The target is acylphosphatase from Oceanospirillum.

Target sequence: MQSIAKIALVKGRVQGVWYRKNTQQQALKLGLTGWAMNRKDGSVEVYAQGSNDAVDSLMQWLWKGSPLSRVDHVSIEQAEPVDITSFEVR

Starting nanobody, numbered sequentially along the chain: ELQLVESGGGLVQAGGSLTVSCAASGRSLSLYNMGWSRQAPGKERELVAVIDLGGIPVYADTVKGRFTISRDNAKNTLYLQMNSLKPEDTAMYYCAAEGPYGGDDLYWGQGTQVTVSG

The two are predicted to dock like this:
Amino acid sequence: MQSIAKIALVKGRVQGVWYRKNTQQQALKLGLTGWAMNRKDGSVEVYAQGSNDAVDSLMQWLWKGSPLSRVDHVSIEQAEPVDITSFEVR
Amino acid sequence: ELQLVESGGGLVQAGGSLTVSCAASGRSLSLYNMGWSRQAPGKERELVAVIDLGGIPVYADTVKGRFTISRDNAKNTLYLQMNSLKPEDTAMYYCAAEGPYGGDDLYWGQGTQVTVSG
Repeated sequence: MQSIAKIALVKGRVQGVWYRKNTQQQALKLGLTGWAMNRKDGSVEVYAQGSNDAVDSLMQWLWKGSPLSRVDHVSIEQAEPVDITSFEVR
Repeated sequence: ELQLVESGGGLVQAGGSLTVSCAASGRSLSLYNMGWSRQAPGKERELVAVIDLGGIPVYADTVKGRFTISRDNAKNTLYLQMNSLKPEDTAMYYCAAEGPYGGDDLYWGQGTQVTVSG
């Protein structure tokens, strides 16, 4: 059975508040691979791949984020799976 | 490699004040978003204050108005001034660093114990 993948763009006060690290921790609990990456425009990009239920769980969690974050918007798109075995902070 | 060493913890009465410090070496603190986390016995680690590269602080609601984070880049040192301390502030306090693009998530050295009594 092939994994699914989604990519999200998270806007708000989401950099400098350990958002990426908290996303990584949540993703690992869900058994997901992918990454959380700071973009230069102040947003966080989150790519996640795994089971449909686990990916959707992470995507819902992104609205919560890290305790000190303020999440204003999460946009989500389908993505192609990639050959990656970890969840990275980029 | 960035190395972080916390100090300044101790025993203090409720309502009192204490400053903990984090001395950095190996790299400049100016390259990192910095923070303080704490862990009480039997609890999950909690990030209580952060300060970004531009000096803008953000605080957890549980400490807002009582704690002040600051950095002194010339001394390569991060501070947490804690006022109006409560017994629930009792924890091991850890200095933390986050690089803006990948990488250097240093959450703690050995930490410094803050105990607030009665």

Nothing here was measured: every structure and outcome comes from a structure prediction model.

## Variant 1: positions 33 and 101

What do Asn33Tyr and Tyr101Asp in the binder do to its interaction with the target?

Prediction: They tighten it.

In CDR1, the first binding loop, Asn33 rests against target Gly16, and the larger tyrosine reaches Gln15 as well. In CDR3, Asp101 gives up the old ring's packing on target Asn38 and only grazes Arg20 and Arg90. Wider coverage by Tyr33 may explain the gain, though the swaps are not tested separately. Both are carried forward.

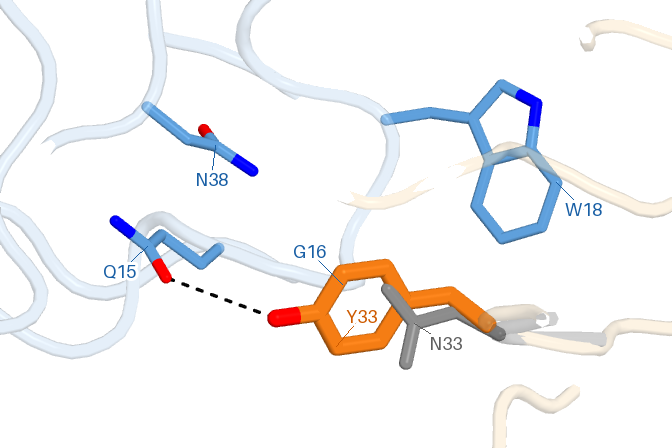
Asn33Tyr near target Gln15 and Gly16, with the old side chain gray, the new one orange and target residues blue. Throughout, dashed lines are the polar contacts of just the one model drawn; only those that persist from model to model count as bonds in the text.

## Variant 2: positions 50 and 58

Is the variant with Val50Lys and Val58Pro a stronger or weaker binder than the best design so far?

Prediction: Much weaker.

In CDR2, Val50 sits against target Trp18 and Leu68, and Val58 against target Arg13. After the swaps, the model cannot place the binder reliably. Lysine brings a charge to a greasy patch, while proline restricts the backbone, so either could be responsible.

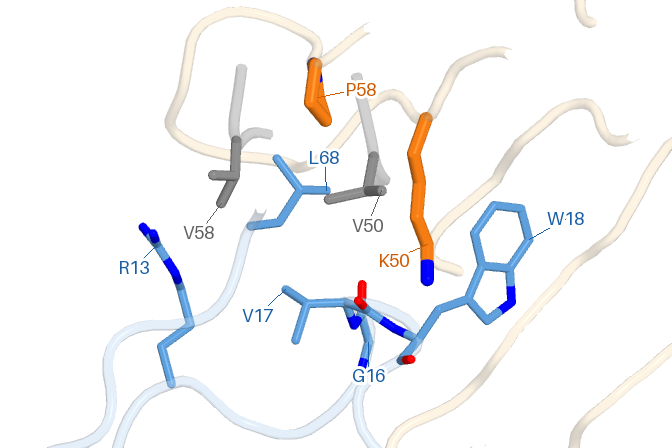
Val50Lys and Val58Pro with target Arg13, Trp18 and Leu68.

## Variant 3: positions 50 and 98

What do Val50Lys and Glu98Asp do to affinity for the target?

Prediction: They reduce it sharply.

Glu98 in CDR3 lies against target Trp18 and forms a salt bridge, a pairing of opposite charges, with target Arg20. Aspartate keeps the charge but is one carbon shorter and may not reach. Lysine again replaces a hydrophobic contact, and no dependable binding arrangement emerges to show which swap matters more.

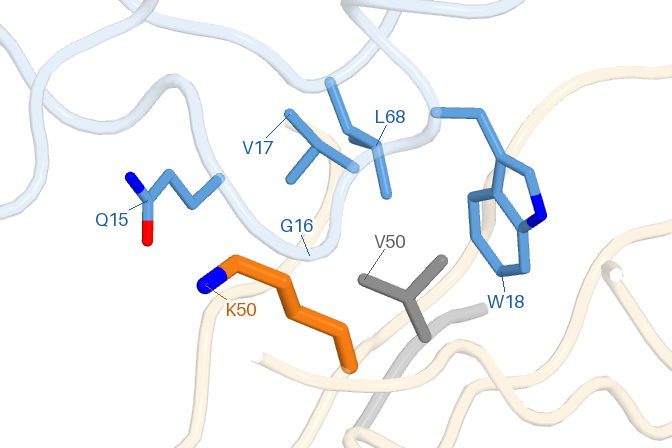
Val50Lys beside target Trp18 and Leu68.

## Variant 4: positions 34 and 101

If Met34Val and Asp101Trp go into the binder, is the complex more or less stable?

Prediction: Less stable.

Met34 in CDR1 only brushes target Trp18, and valine makes no lasting contact. Trp101 spreads over target Asn38, Arg39 and Lys40, touching more than aspartate does. Extra contact is thus no guarantee of improvement. The bulky ring may fit awkwardly, or losing Met34, which usually points into a nanobody's core, may unsettle the loop.

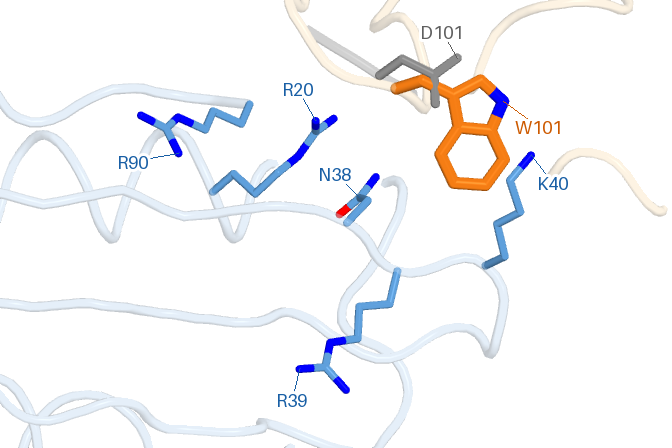
Asp101Trp beside target Asn38, Arg39 and Lys40.

## Variant 5: positions 97 and 101

What is the effect of Ala97Trp and Asp101Tyr on binding?

Prediction: Neutral.

CDR3 position 97 has only marginal contact with target Trp18, whether it holds alanine or tryptophan. Tyr101 regains the starting contact with target Asn38. Either neither swap matters much or their effects cancel, and the pair is not kept.

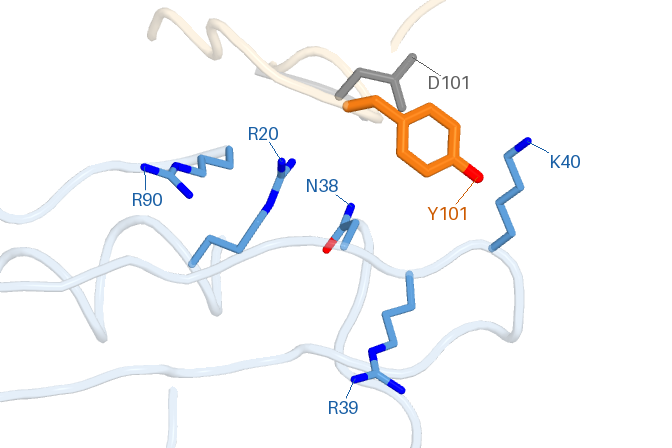
Asp101Tyr near target Arg20, Asn38 and Arg90.

## Variant 6: positions 98 and 101

Do Glu98Phe and Asp101Glu give the target a stronger partner than the best design so far?

Prediction: No, a far weaker one.

The model finds no convincing way to dock this variant. Asp101Glu is a mild change at a lightly engaged position, whereas phenylalanine cannot replace the charge that Glu98 offers target Arg20. Losing that salt bridge is the likelier cause.

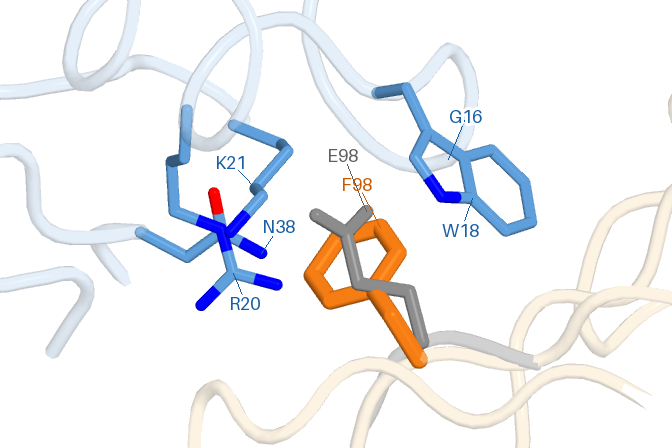
Glu98Phe, overlaid on the earlier design's pose, with target Trp18 and Arg20.

## Variant 7: positions 29, 31, 101 and 103

What do Leu29Ile, Leu31Asp, Asp101Tyr and Gly103Pro do to the interaction?

Prediction: Nothing notable; it holds.

The two CDR1 positions make no consistent target contact before or after. Tyr101 settles against target Asn38 and Lys40. Further along CDR3, Gly103 shares a backbone hydrogen bond with target Val89, which disappears with proline, a residue lacking a backbone NH. A gain and a loss may balance here. The best design so far is unchanged.

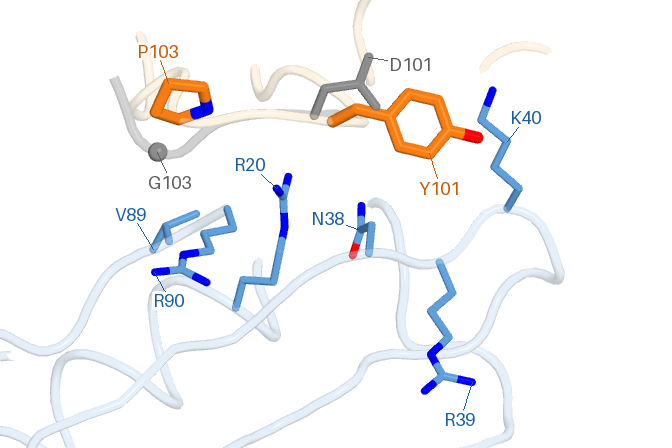
Asp101Tyr and Gly103Pro with target Asn38, Lys40 and Val89.

## Variant 8: positions 35, 98, 99 and 103

Do Gly35Ile, Glu98Tyr, Gly99Glu and Gly103Asp make a stronger or weaker binder?

Prediction: Far weaker.

The binder's placement becomes uncertain, so only the old contacts offer clues. Tyrosine removes the charge paired with target Arg20. Three glycines also gain side chains: Gly35 in CDR1 near target Trp18, and Gly99 and Gly103, whose backbones bond to target Arg20 and Val89 respectively. Crowding could compound the loss of the salt bridge.

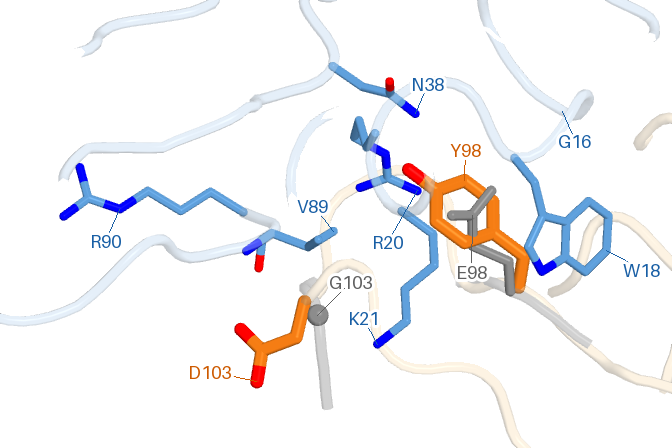
Glu98Tyr and Gly103Asp, overlaid on the earlier design's pose, with target Trp18, Arg20 and Val89.

## Variant 9: positions 29, 99, 101 and 102

How do Leu29Ile, Gly99Ala, Asp101Tyr and Gly102Val affect affinity?

Prediction: They raise it.

Ala99 keeps the backbone hydrogen bond to target Arg20, and Val102 adds one where glycine only skims the surface. Tyr101 lies against target Asn38 and Lys40, while Ile29 has no regular contact. Since Ile29 and Tyr101 also occur in a neutral variant, the glycine replacements are plausible contributors, perhaps by stiffening CDR3 in a shape that suits Arg20. All four swaps are carried forward.

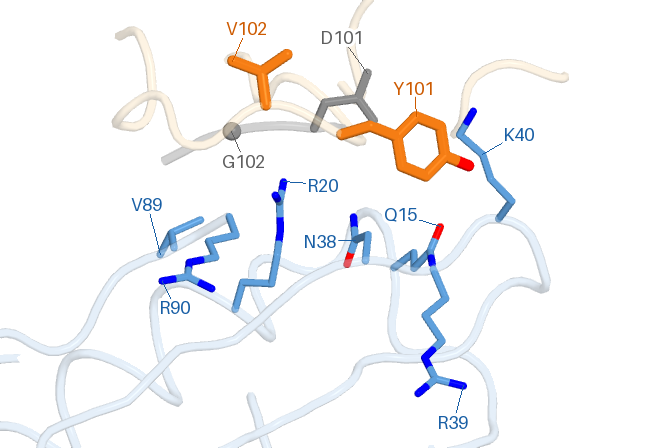
Asp101Tyr and Gly102Val with target Arg20, Asn38 and Lys40.

## Variant 10: positions 33, 35, 59 and 98

With Tyr33Glu, Gly35Ile, Tyr59Ile and Glu98Tyr, is the complex more or less stable?

Prediction: Much less stable.

In the best design so far, Tyr33 hydrogen-bonds to target Gln15 and covers both it and Gly16. Gly35 and CDR2's Tyr59 lightly touch target Trp18 and Leu68 respectively. The variant yields no trustworthy complex, plausibly because it removes both the Tyr33 ring and the Glu98 salt bridge.

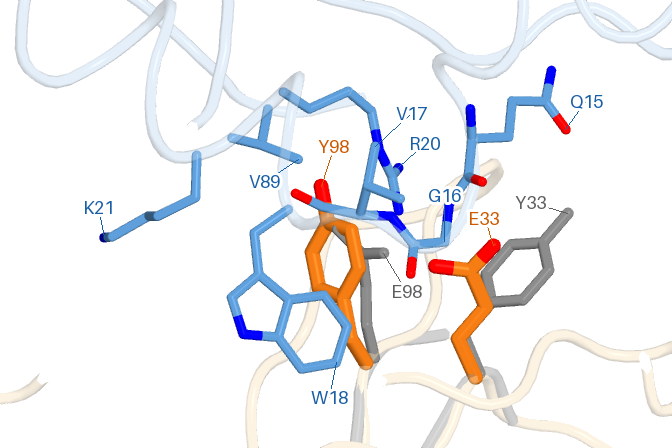
Glu98Tyr and Tyr33Glu, overlaid on the earlier design's pose, with target Gln15, Trp18 and Arg20.

## Variant 11: positions 58, 59, 102 and 106

What is the effect of Val58Trp, Tyr59Val, Val102Lys and Leu106Met on binding?

Prediction: Strongly negative.

Three positions keep their target partners: Trp58 meets Arg13, Val59 grazes Leu68, and Met106 in CDR3 rests on Trp18. Lys102 loses the backbone bond to target Arg20 and just reaches Arg90. A positive charge near these arginines may be unwelcome, as may the bulk at position 58.

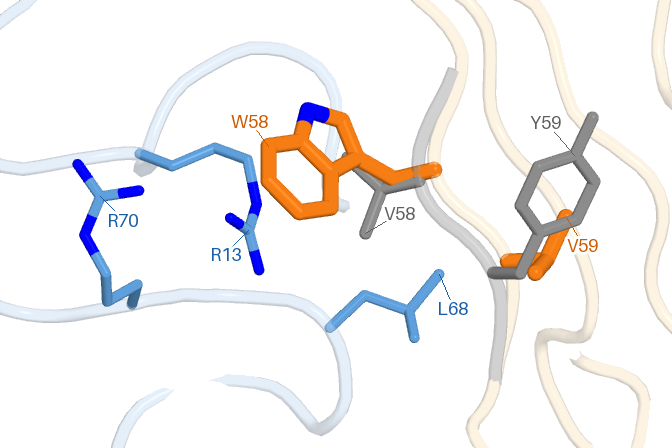
Val58Trp and Tyr59Val with target Arg13 and Leu68.

## Variant 12: positions 59 and 101 to 103

Do Tyr59Val, Tyr101Ser, Val102Trp and Gly103Tyr give the target a stronger partner?

Prediction: No, a much weaker one.

The small Ser101 loses the packing on target Asn38 and Lys40. Backbone bonds to target Arg20 vanish at both position 102 and the unchanged Pro100, suggesting that the loop shifts. Tyr103 gains packing on target Val89 and Arg90, apparently too little to compensate, and Val59 stays at the fringe of target Leu68.

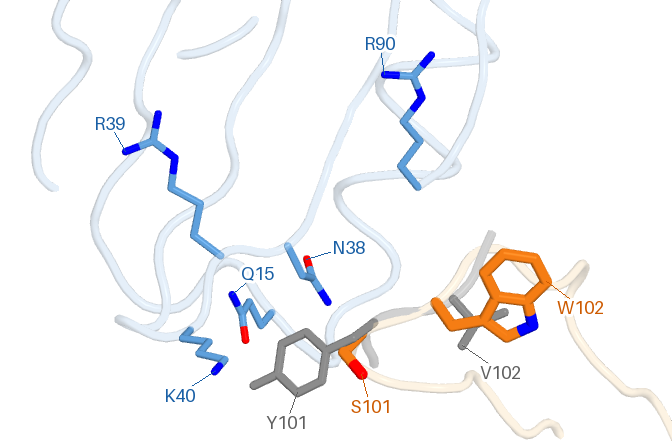
Tyr101Ser and Val102Trp with target Asn38, Lys40 and Arg90.

## Variant 13: positions 28, 58, 102 and 103

What do Ser28Thr, Val58Ile, Val102Ser and Gly103Pro do to the interaction?

Prediction: They loosen it greatly.

Ile58 keeps target Arg13 and adds Leu68, but Ser102 loses the backbone bond to target Arg20. Thr28 in CDR1 remains outside the interface, and Pro103, like glycine, only skims target Val89 and Arg90. Serine may support the loop's shape less well than valine, though the larger residue at 58 is also a suspect.

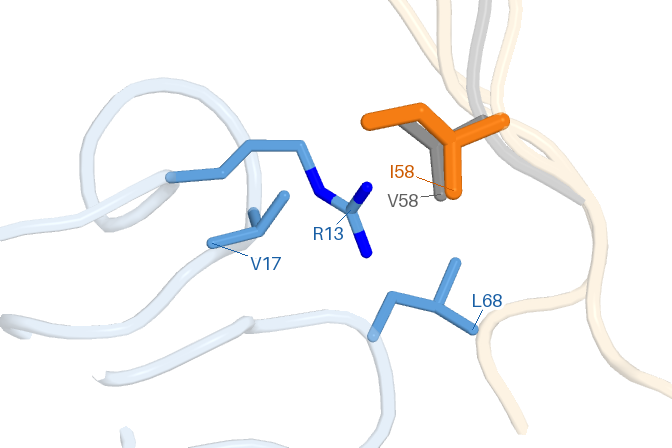
Val58Ile near target Arg13, Val17 and Leu68.

## Variant 14: positions 31 and 106

Is the variant with Leu31Gly and Leu106Tyr a stronger or weaker binder than the best design so far?

Prediction: Stronger.

Leu106 leans on target Trp18 alone, whereas tyrosine also reaches Lys21 and Val89. Its broad ring suits both nonpolar side chains and the hydrocarbon stem of a lysine. Position 31 has no stable contact either way, so Tyr106 is the likelier contributor, although glycine could act indirectly. Val102 loses its backbone bond to target Arg20, so that bond appears dispensable. Both swaps are carried forward.

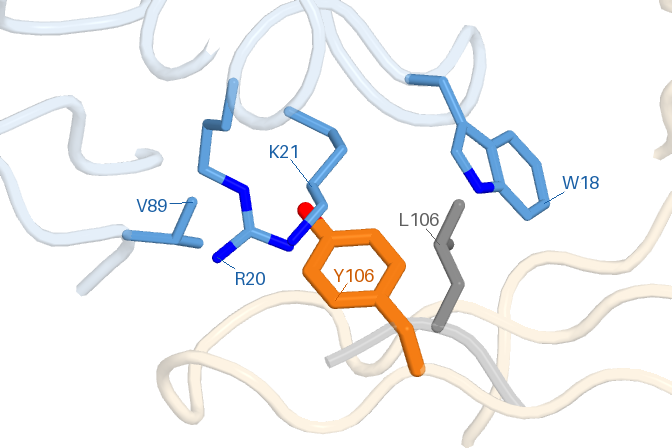
Leu106Tyr with target Trp18, Lys21 and Val89.

## Variant 15: positions 58 and 97

What do Val58Ile and Ala97Val do to affinity?

Prediction: They reduce it greatly.

Ile58 still meets target Arg13, and Val97 still only brushes target Trp18. The binder's Asp104 even gains a backbone hydrogen bond with target Val89. These contacts do not explain the drop.

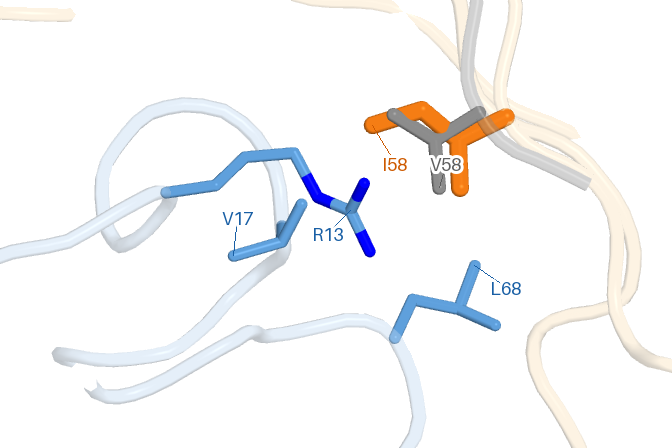
Val58Ile beside target Arg13 and Leu68.

## Variant 16: positions 58 and 103

If Val58Leu and Gly103Phe go in, is the complex more or less stable?

Prediction: Less stable.

Leu58 stays against target Arg13, and Phe103 lies on target Glu88 and Arg90, where glycine makes little contact. The binder's Asp104 gains a salt bridge to target Lys21 and a backbone bond to Val89. Again the contacts do not account for the loss; strain at either swapped position is one possibility.

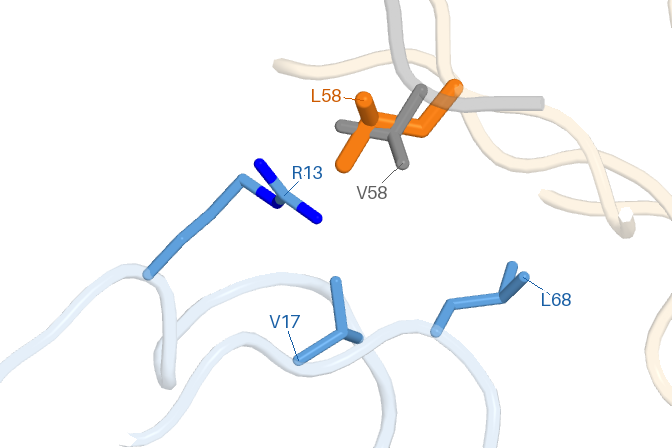
Val58Leu near target Arg13, Val17 and Leu68.

## Variant 17: positions 50 and 103

What is the effect of Val50Phe and Gly103Leu on binding?

Prediction: Strongly negative.

The model no longer settles on a bound position. Phenylalanine is hydrophobic like Val50, but may be too large for the space beside target Trp18 and Leu68. Leucine also adds bulk near target Val89 and Arg90, so the blame cannot be assigned to one swap. Neither is kept.

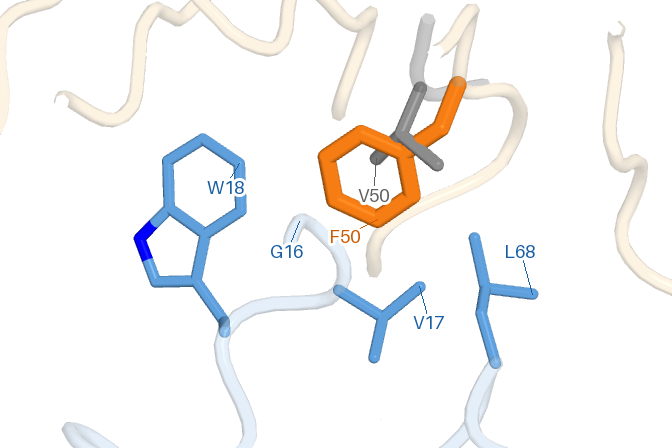
Val50Phe beside target Trp18 and Leu68.

## What the predictions favor

The overall best is variant 14, predicted to bind far better than the starting nanobody. It carries Leu29Ile, Leu31Gly, Asn33Tyr, Gly99Ala, Gly102Val and Leu106Tyr, with position 101 back at its original tyrosine.

Final sequence: ELQLVESGGGLVQAGGSLTVSCAASGRSISGYYMGWSRQAPGKERELVAVIDLGGIPVYADTVKGRFTISRDNAKNTLYLQMNSLKPEDTAMYYCAAEAPYVGDDYYWGQGTQVTVSG

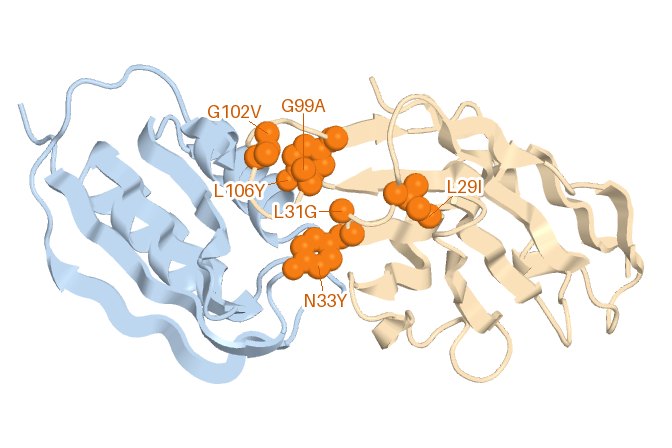
The whole final complex, with the target pale blue, the binder pale orange and side chains that differ from the start as orange spheres.

The predictions favor a hydrophobic cradle for target Trp18, built from the binder's framework Leu47, Val50, Ala96 and Tyr106. The first two also cover target Leu68, and the aromatic ring at 106 extends to target Lys21 and Val89.

Target Arg20 is best served by a glutamate at binder position 98 and backbone hydrogen bonds from Ala99 and Pro100, with valine at 102 possibly steadying the loop. Around this center, the predictions favor tyrosine at 33 for target Gln15 and Gly16, and a compact valine at 58 for target Arg13. Tyrosine at 101 suits target Asn38 and Lys40, though aspartate is tolerated.

Because swaps always come in groups, the warnings are inferences. Every variant that replaces Val50, Val58 or Glu98 fares worse, even with similar side chains, as does every one that replaces Val102. The predictions argue against charge or bulk at 50, anything shorter or uncharged at 98, and large residues at 103, even when they add contacts.